A nanobody against a DUF7668 domain-containing protein from Pseudoalteromonas

Target sequence: MDAIKDIENEHPIASHWRPIIKRAVDAFSQNDFGLSTPIENIKPIPVDIALANKSYVSDYGEVLISLPEDTWETSCARWMGDYWQIIVDLFTENEGRSDLVLNGRVMVKNGNISLEIGLIYVP

Starting nanobody sequence: QVQLVESGGGLVQAGGSLRLSCAASGSTGREMLQGWYRQAPGKQRELVATIFLNGNIFYADSVKGRFTISRDNAKNTVYLQMNSLKPEDTAVYYCRHYLIYNGDDGPYWGQGTQVTVSS

The predicted pose of the binder on its target:
């Protein structure tokens, strides 16, 4: 699935972005909301974003787990003119599919992908 | 469009106090975090204090015990009370919000307000 520049509709997350997003969520599942070890193609996470995500997941009261393939059926991307806004459905140990989402931005410059991590929250 | 406007900066002698304000206008999105960064000449911008939607608060170690963040949701305004100011607190202070609006997230920044603490 290639990335689609469609300002009016949401589309599935591009197939080549999925491993990058999964690596971020794997780190979060191990309580590493700041990405203490840099991950290729992911921008450094600002301290306030990392602290907020840790606090919000703690308040939610469940443990994040690695993204299963099921997330790609419901997670989405929308072209915003200069970047894609993404919404990724998150999963927890006791619930499986949870009420939590991760938002973020994907930018592509000279063929290079840059993922900007946003917030984990309940919509 | 969301606009953030800081006020309350100025020149103050060491040991003094200032109160910064950040008024937000425009969007009715969900305010997930609200806070303050500062940038001294020749240094990187650093987080000073932040308050989250759930009410949790973070302070940088260098300001803990001296600065207090608060908010007034009715006025859509965030405050930073700065007491016992030191020359090393001299910086441009930036208001920062993170907003969820219609499926589009966004960090928003004010233009900054200068705080100068003389010895």
């Amino acid at each position: 699935m290639d990335a689609i520049k469609d300002i009016e509709n949401e589309h599935p997350i591009a197939s080549h972005w999925r491993p990058i997003i999964k690596r971020a969520v794997d780190a979060f599942s191990q309580n590493d909301f700041g990405l203490s070890t840099p991950i290729e193609n992911i921008k450094p996470i600002p301290v306030d974003i990392a602290l907020a995500n840790k606090s919000y997941v703690s308040d939610y009261g469940e443990v994040l787990i690695s993204l299963p393939e099921d997330t790609w059926e419901t997670s989405c991307a929308r072209w915003m003119g200069d970047y894609w806004q993404i919404i990724v459905d998150l999963f927890t140990e006791n619930e499986g599919r949870s009420d939590l989402v991760l938002n973020g931005r994907v930018m592509v410059k000279n063929g290079n992908i840059s993922l900007e991590i946003g917030l984990i929250y309940v919509p | 469009q969301v606009q953030l406007v800081e006020s309350g900066g100025g020149l103050v002698q060491a040991g003094g106090s200032l109160r910064l304000s950040c008024a937000a206008s425009g969007s009715t999105g969900r305010e997930m975090l609200q806070g303050w960064y500062r940038q001294a000449p020749g240094k990187q911008r650093e987080l000073v204090a932040t308050i989250f939607l759930n009410g949790n608060i973070f302070y940088a170690d260098s300001v803990k015990g001296r600065f207090t963040i608060s908010r007034d949701n009715a006025k859509n305004t965030v405050y930073l009370q700065m007491n016992s100011l030191k020359p090393e607190d001299t910086a441009v202070y930036y208001c920062r919000h993170y907003l969820i609006y219609n499926g589009d997230d966004g960090p928003y920044w004010g233009q900054g307000t200068q705080v100068t603490v003389s010895s």

The site has a helical part, running from target Val47 to Asp59, and a sheet that presents Gln85, Asn103, Arg105, Leu119 and Tyr121. The nanobody's CDR2 lies along the helical part, CDR3 reaches across the sheet, and CDR1 and the framework add further contacts. Residues are numbered sequentially along each chain, not by an antibody scheme.

All structures, and every gain, loss or tie described here, are computed rather than measured. Each candidate carries one substitution and is compared with the current lead, initially the starting nanobody.

The first candidate changes CDR2 phenylalanine 52 to tryptophan. The phenylalanine rests against target Leu51, Ala52, Ser55 and Tyr56. Predicted affinity decreases. Tryptophan reaches target Asp48 but leaves Ser55, while binder Leu53 and Asn54 lose packing against target Tyr56 and Asp59, respectively. The larger ring probably crowds the loop away from the helix.

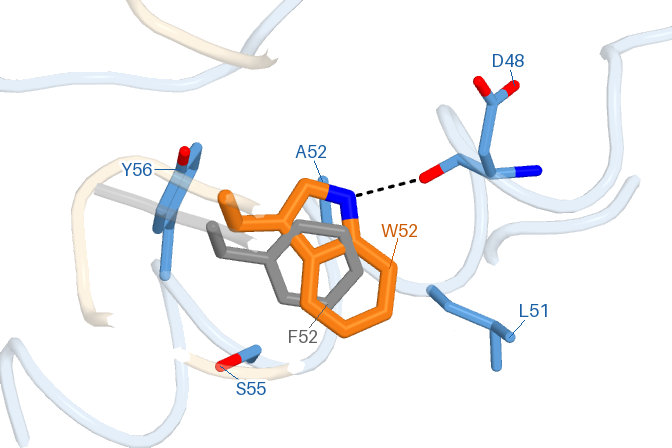
Phenylalanine 52 to tryptophan, with the old side chain in gray, the new one in orange, and target Asp48, Leu51, Ala52, Ser55 and Tyr56 in blue. In every panel, a dashed line is a polar contact in that particular model; the discussion ignores those that don't recur across predictions.

In CDR3, aspartate 104 to tryptophan replaces a residue that touches target Met80 and hydrogen-bonds to Tyr83. The calculation shows no clear preference, and the lead stands. Tryptophan settles elsewhere, against target residues 103 to 105 and 116 to 118, and its backbone bonds to Arg105. Binder Asp105 loses its own backbone bond to that arginine, so the rearranged loop seems merely to trade contacts.

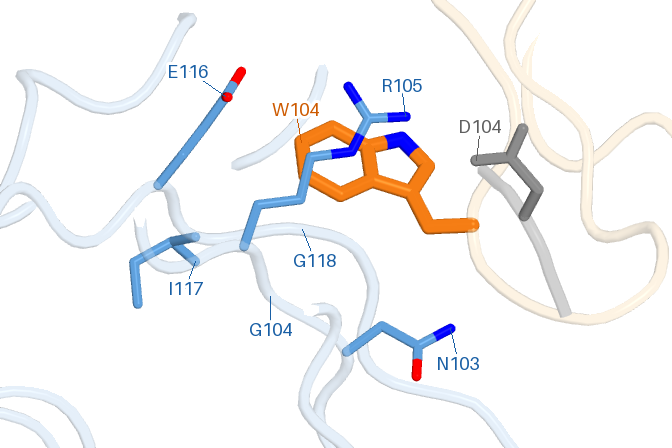
Aspartate 104 to tryptophan near target Asn103, Arg105, Glu116 and Ile117, with the old binder laid onto the new pose.

CDR1 Met32 lies against target Tyr56, Leu119 and Tyr121, and its backbone bonds to Tyr56. Changing methionine 32 to leucine is predicted to weaken binding greatly. The backbone bond and the Leu119 contact survive, but packing against both tyrosines disappears. A shorter, branched side chain apparently cannot span helix and sheet as the flexible methionine does.

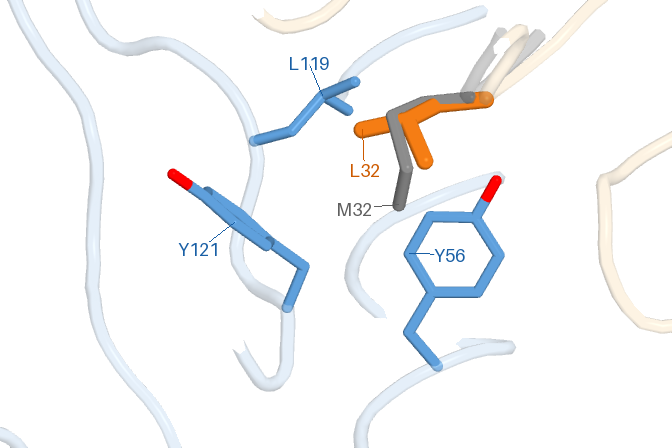
Methionine 32 to leucine, with target Tyr56, Leu119 and Tyr121.

Aspartate 104 to asparagine removes the charge from the binder residue beside target Met80 and Tyr83. The substitution is predicted to be harmless but brings no gain. Asparagine makes no lasting contact, while binder Asp105 gains a hydrogen bond to target Asn103. The aspartate's original contacts appear dispensable.

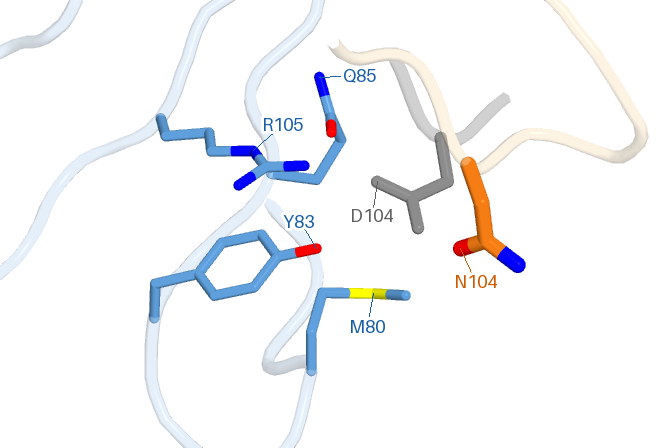
Aspartate 104 to asparagine, with target Met80, Tyr83, Gln85 and Arg105.

CDR2 Leu53 meets target Tyr56 through both packing and a backbone hydrogen bond. With leucine 53 to tyrosine, predicted affinity stays about the same, and the lead is unchanged. Tyrosine preserves both interactions, and its ring finds no new partner, which may explain why the extra bulk earns nothing.

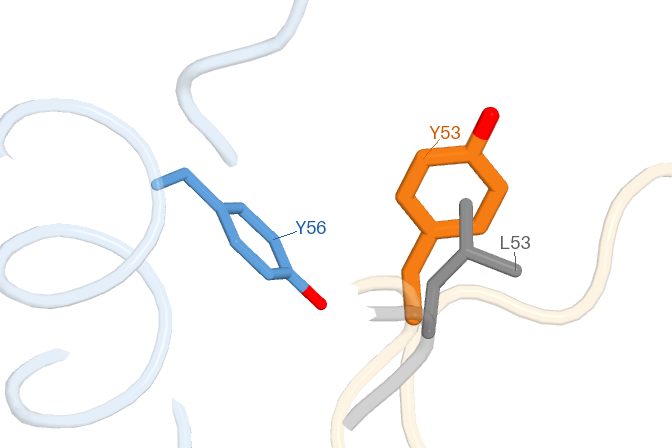
Leucine 53 to tyrosine, with target Tyr56.

Aspartate 104 to glycine deletes the side chain that reaches target Met80 and Tyr83. The calculation neither favors nor disfavors it, and it is set aside. Glycine only grazes target Met80 and Gln85, and binder Asp105 again bonds to target Asn103. This position evidently needs no side chain to maintain the modelled complex.

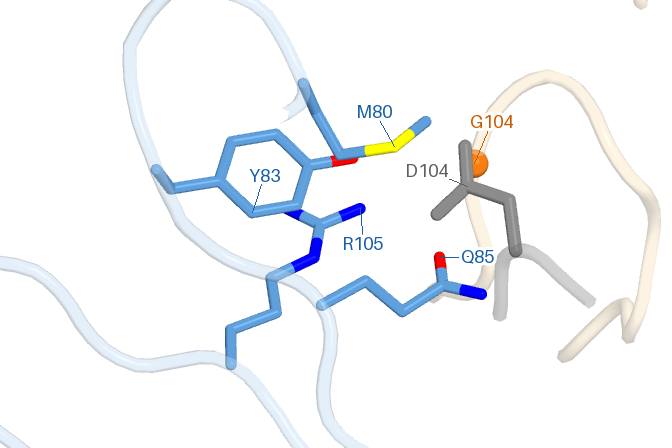
Aspartate 104 to glycine, with target Met80, Tyr83, Gln85 and Arg105.

Binder Asp105 forms a salt bridge and a backbone bond with target Arg105, hydrogen-bonds to Gln85 and touches Asn103. Changing aspartate 105 to asparagine leaves predicted binding essentially unaltered, so aspartate stays. The salt bridge is lost, but asparagine keeps the backbone bond to Arg105 and engages Gln85 through both side chain and backbone. Neutral hydrogen bonding seems an adequate replacement for this charge pair.

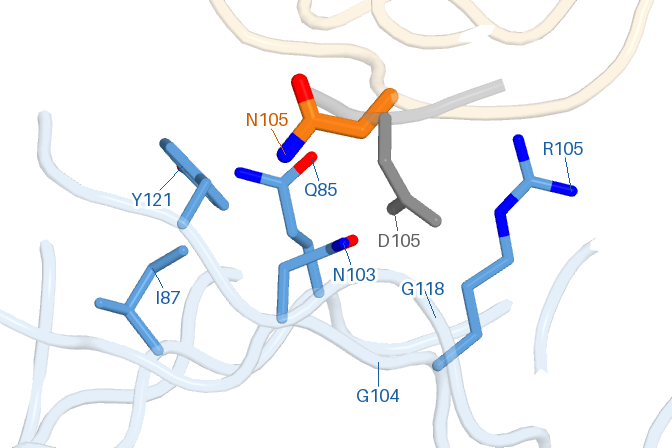
Aspartate 105 to asparagine, with target Gln85, Asn103, Arg105 and their neighbors.

At the base of CDR3, Arg96 lies against target Asp48 and forms a salt bridge with it. Arginine 96 to glycine is predicted to destabilize the complex severely. Glycine has no stable contact and the nanobody shifts, costing binder Met32 its backbone bond to target Tyr56, and binder Phe52 its hold on Ser55 and Tyr56. The arginine probably anchors the whole arrangement, though glycine removes charge and bulk together, so their roles cannot be separated.

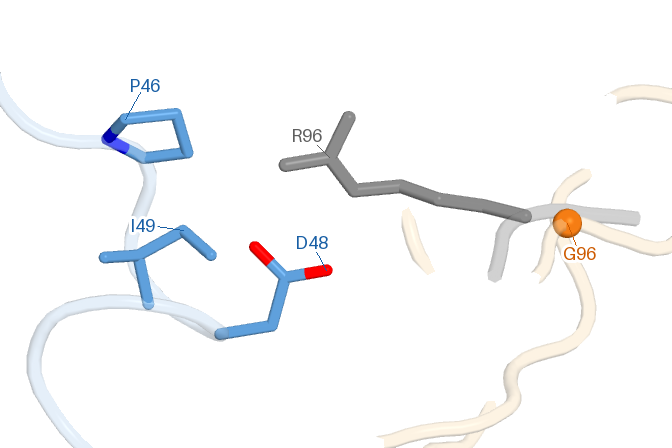
Arginine 96 to glycine, with target Pro46, Asp48 and Ile49.

Asparagine 54 to tyrosine alters a CDR2 residue that hydrogen-bonds to target Ser55 and Asp59 and nestles against Tyr56 and Asp59. It is strongly disfavored by the calculation. Tyrosine finds no steady partner, and binder Met32 and Phe52 lose the same contacts as in the previous candidate. A compact amide can donate and accept hydrogen bonds close to the helix, where a long aromatic side chain probably cannot fit.

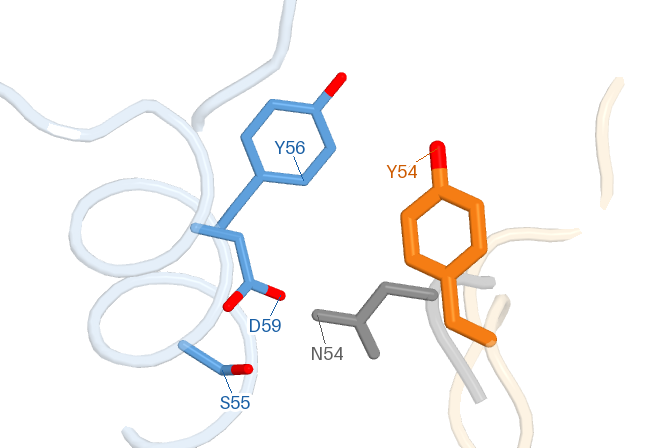
Asparagine 54 to tyrosine, with target Ser55, Tyr56 and Asp59.

Leucine 53 to isoleucine moves the branch point of the binder residue that touches and backbone-bonds to target Tyr56. Predicted affinity increases, and this candidate becomes the current lead. Isoleucine keeps the packing but loses the bond. Farther away, binder Ile100 gains contact with target Leu119 and binder Asp105 bonds to target Asn103, while other contacts with target Ser55 and Tyr83 lapse. A small resettling of the interface may be responsible, since the local contacts do not explain the gain.

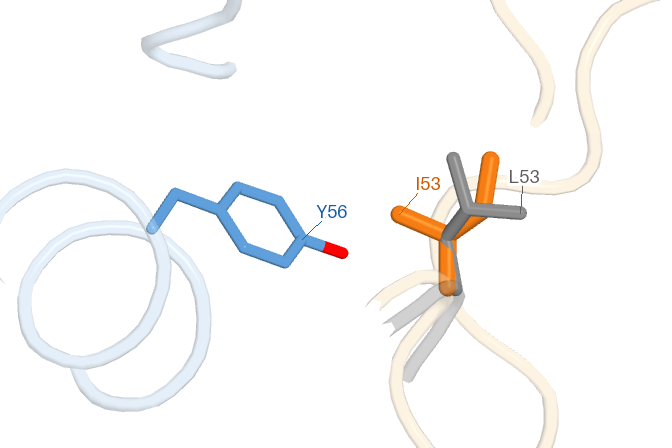
Leucine 53 to isoleucine, with target Tyr56.

CDR3 Gly106 only brushes target Arg105. Glycine 106 to serine is predicted to stabilize the complex and is carried forward alongside Ile53. Serine itself has no persistent target contact, but the backbone of binder Gly103 now bonds to target Gln85 and Asn103, and binder Phe52 regains target Ser55. Serine allows fewer backbone conformations than glycine and may hold the loop in a shape that suits the sheet.

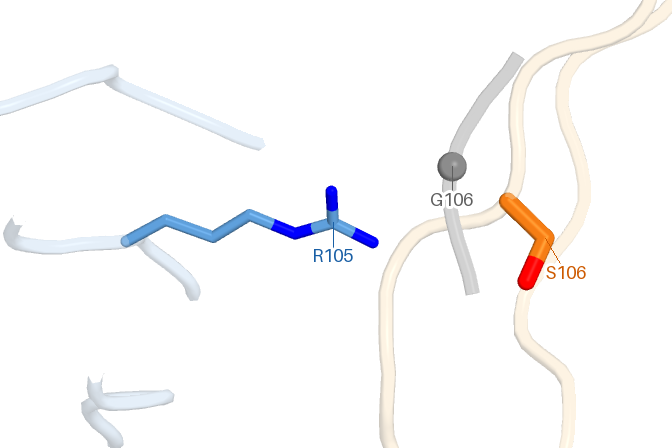
Glycine 106 to serine, with target Arg105.

Methionine 32 to leucine is tried again in this new lead, where methionine still spans target Tyr56, Leu119 and Tyr121. Predicted affinity falls sharply. Leucine keeps Leu119, Tyr121 and the backbone bond, but again fails to pack against Tyr56. Binder Ile53 and Ser106 gain hydrogen bonds, while CDR3 loses others to target Asn103. The repeated loss of Tyr56 packing suggests that methionine's reach matters.

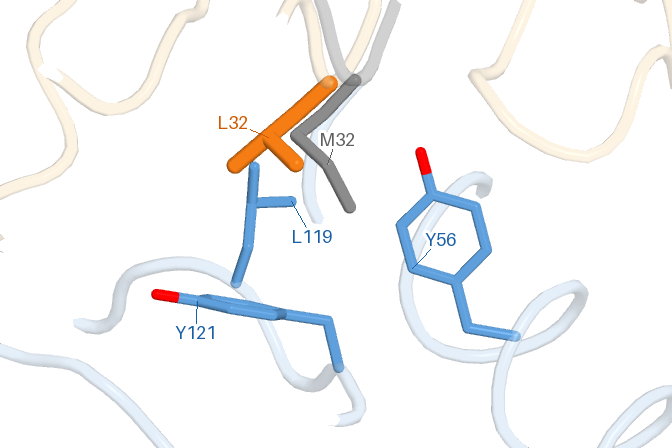
Methionine 32 to leucine in the updated lead, with target Tyr56, Leu119 and Tyr121.

CDR3 Ile100 now covers target Leu119 and Tyr121. The calculation disfavors isoleucine 100 to leucine. Leucine holds only Tyr121, and new contacts from binder Asp105 to target Leu119 and from binder Ser106 to target Arg105 apparently fail to compensate. The two isomers are equal in size, so shape is the likely cause.

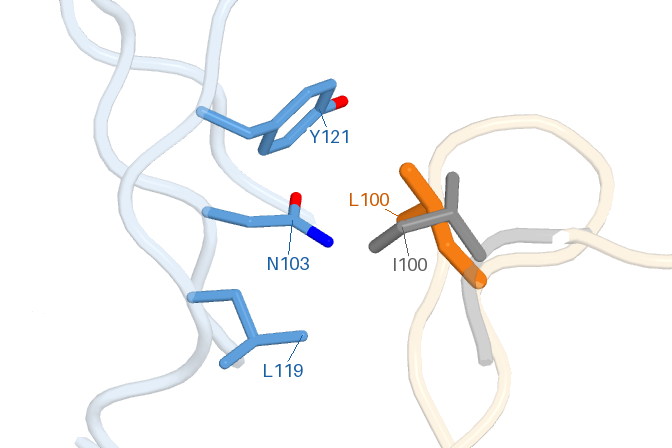
Isoleucine 100 to leucine, with target Asn103, Leu119 and Tyr121.

Methionine 32 to valine puts a small, branched residue at the binder position between target Tyr56, Leu119 and Tyr121. This is predicted to be very harmful. Valine makes only glancing contact with Tyr56 and none with the other residues. As with leucine, hydrophobic character seems insufficient without length.

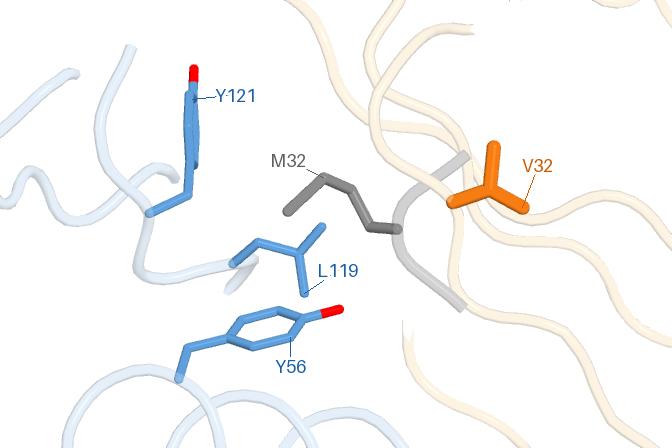
Methionine 32 to valine, with target Tyr56, Leu119 and Tyr121.

Phenylalanine 52 to leucine removes the binder ring lying along target Leu51, Ala52, Ser55 and Tyr56. The substitution is predicted to strengthen binding and joins Ile53 and Ser106 in the current lead. Leucine touches only Ala52 and Tyr56, so added contact is not the explanation. Taken with the tryptophan result, this suggests a tight space in which a smaller hydrophobic residue sits more comfortably.

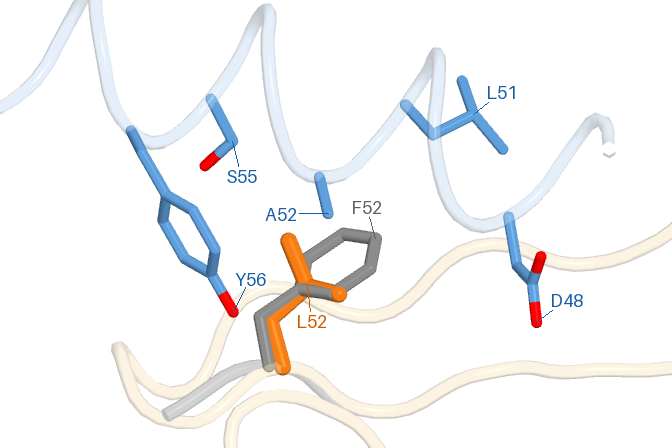
Phenylalanine 52 to leucine, with target Asp48, Leu51, Ala52, Ser55 and Tyr56.

CDR1 Leu33 rests against target Asp48. Leucine 33 to threonine is predicted to destabilize the complex. Threonine merely skims target Asp48, Ala52 and Tyr56, and binder Gly103 loses its bond to target Asn103, although Ser106 gains one to target Arg105. The shorter, polar side chain probably leaves a gap beside the salt bridge formed by binder Arg96.

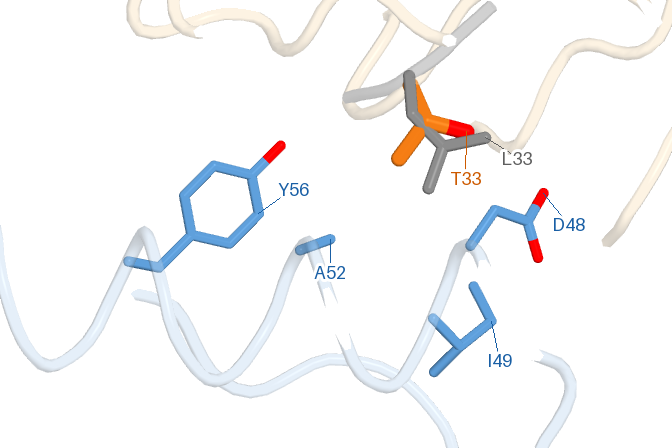
Leucine 33 to threonine, with target Asp48, Ile49, Ala52 and Tyr56.

Isoleucine 53 to aspartate introduces a charge where the binder leans on target Tyr56. Predicted affinity hardly moves, and isoleucine is retained. Aspartate both touches and hydrogen-bonds to Tyr56, while binder Asn54 loses its packing there. The changes may cancel, and the position does not appear to require a hydrophobic residue.

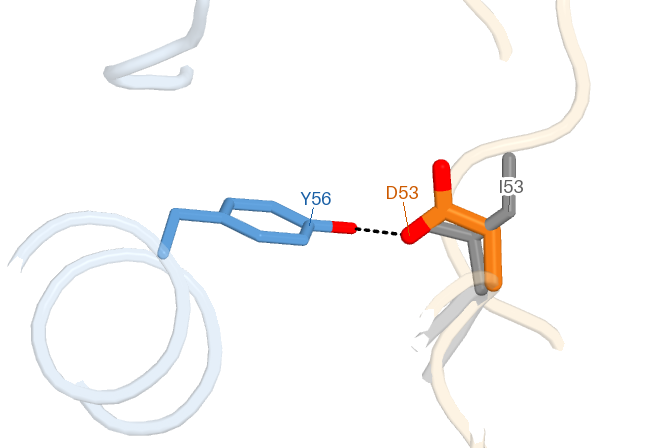
Isoleucine 53 to aspartate, with target Tyr56.

In the current lead, binder Asp104 hydrogen-bonds to target Tyr83, touches Gln85 and forms a salt bridge with Arg105. Aspartate 104 to histidine is predicted to be neutral and is not adopted. Histidine lies against target Met80 and Gln85, giving up the polar interactions, and binder Gly103 loses its bond to Gln85. This part of the loop again seems able to exchange partners at little cost.

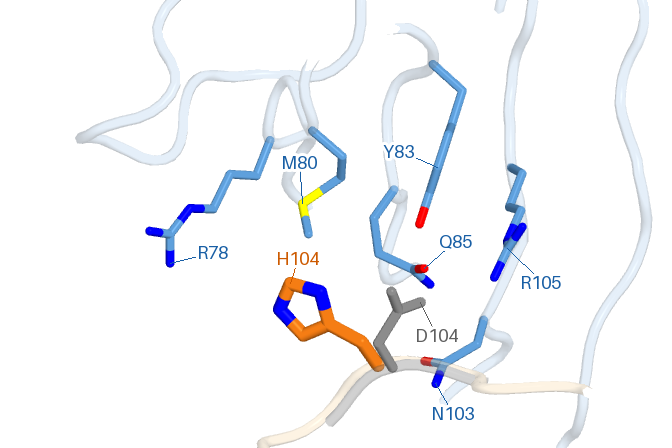
Aspartate 104 to histidine, with target Met80, Tyr83, Gln85, Arg105 and nearby residues.

The best design overall combines leucine 53 to isoleucine, glycine 106 to serine and phenylalanine 52 to leucine. The calculation strongly favors it over the starting nanobody and models its interface with confidence.

Final nanobody sequence: QVQLVESGGGLVQAGGSLRLSCAASGSTGREMLQGWYRQAPGKQRELVATILINGNIFYADSVKGRFTISRDNAKNTVYLQMNSLKPEDTAVYYCRHYLIYNGDDSPYWGQGTQVTVSS

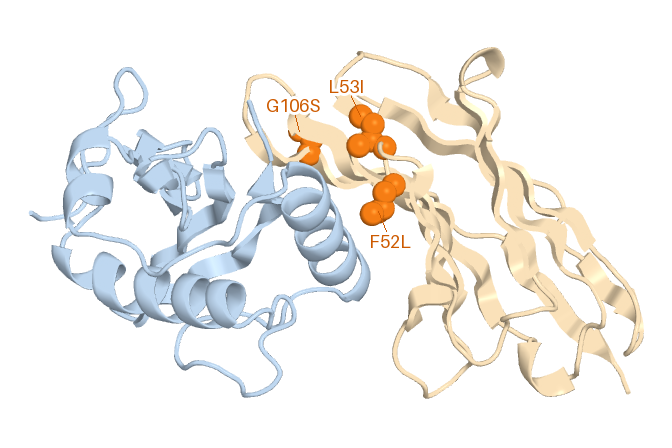
The whole final complex, with the target in pale blue, the binder in pale orange, and side chains that differ from the start as orange spheres.

Against this target, the predictions favor a binder that keeps arginine at 96 and leucine at 33 against target Asp48, a long, flexible methionine at 32 bridging target Tyr56, Leu119 and Tyr121, and a compact, polar asparagine at 54 for target Ser55 and Asp59. They prefer leucine to an aromatic ring at binder position 52, and isoleucine to leucine at 53 and 100, although aspartate serves about as well at 53. Serine is favored over glycine at 106, probably for its effect on loop shape. Binder position 104 accepts widely differing side chains, and 105 can do without its charge. The changes to avoid, by these predictions, are shorter, branched residues at 32, threonine at 33, large rings at 52 or 54, and removal of the arginine side chain at 96.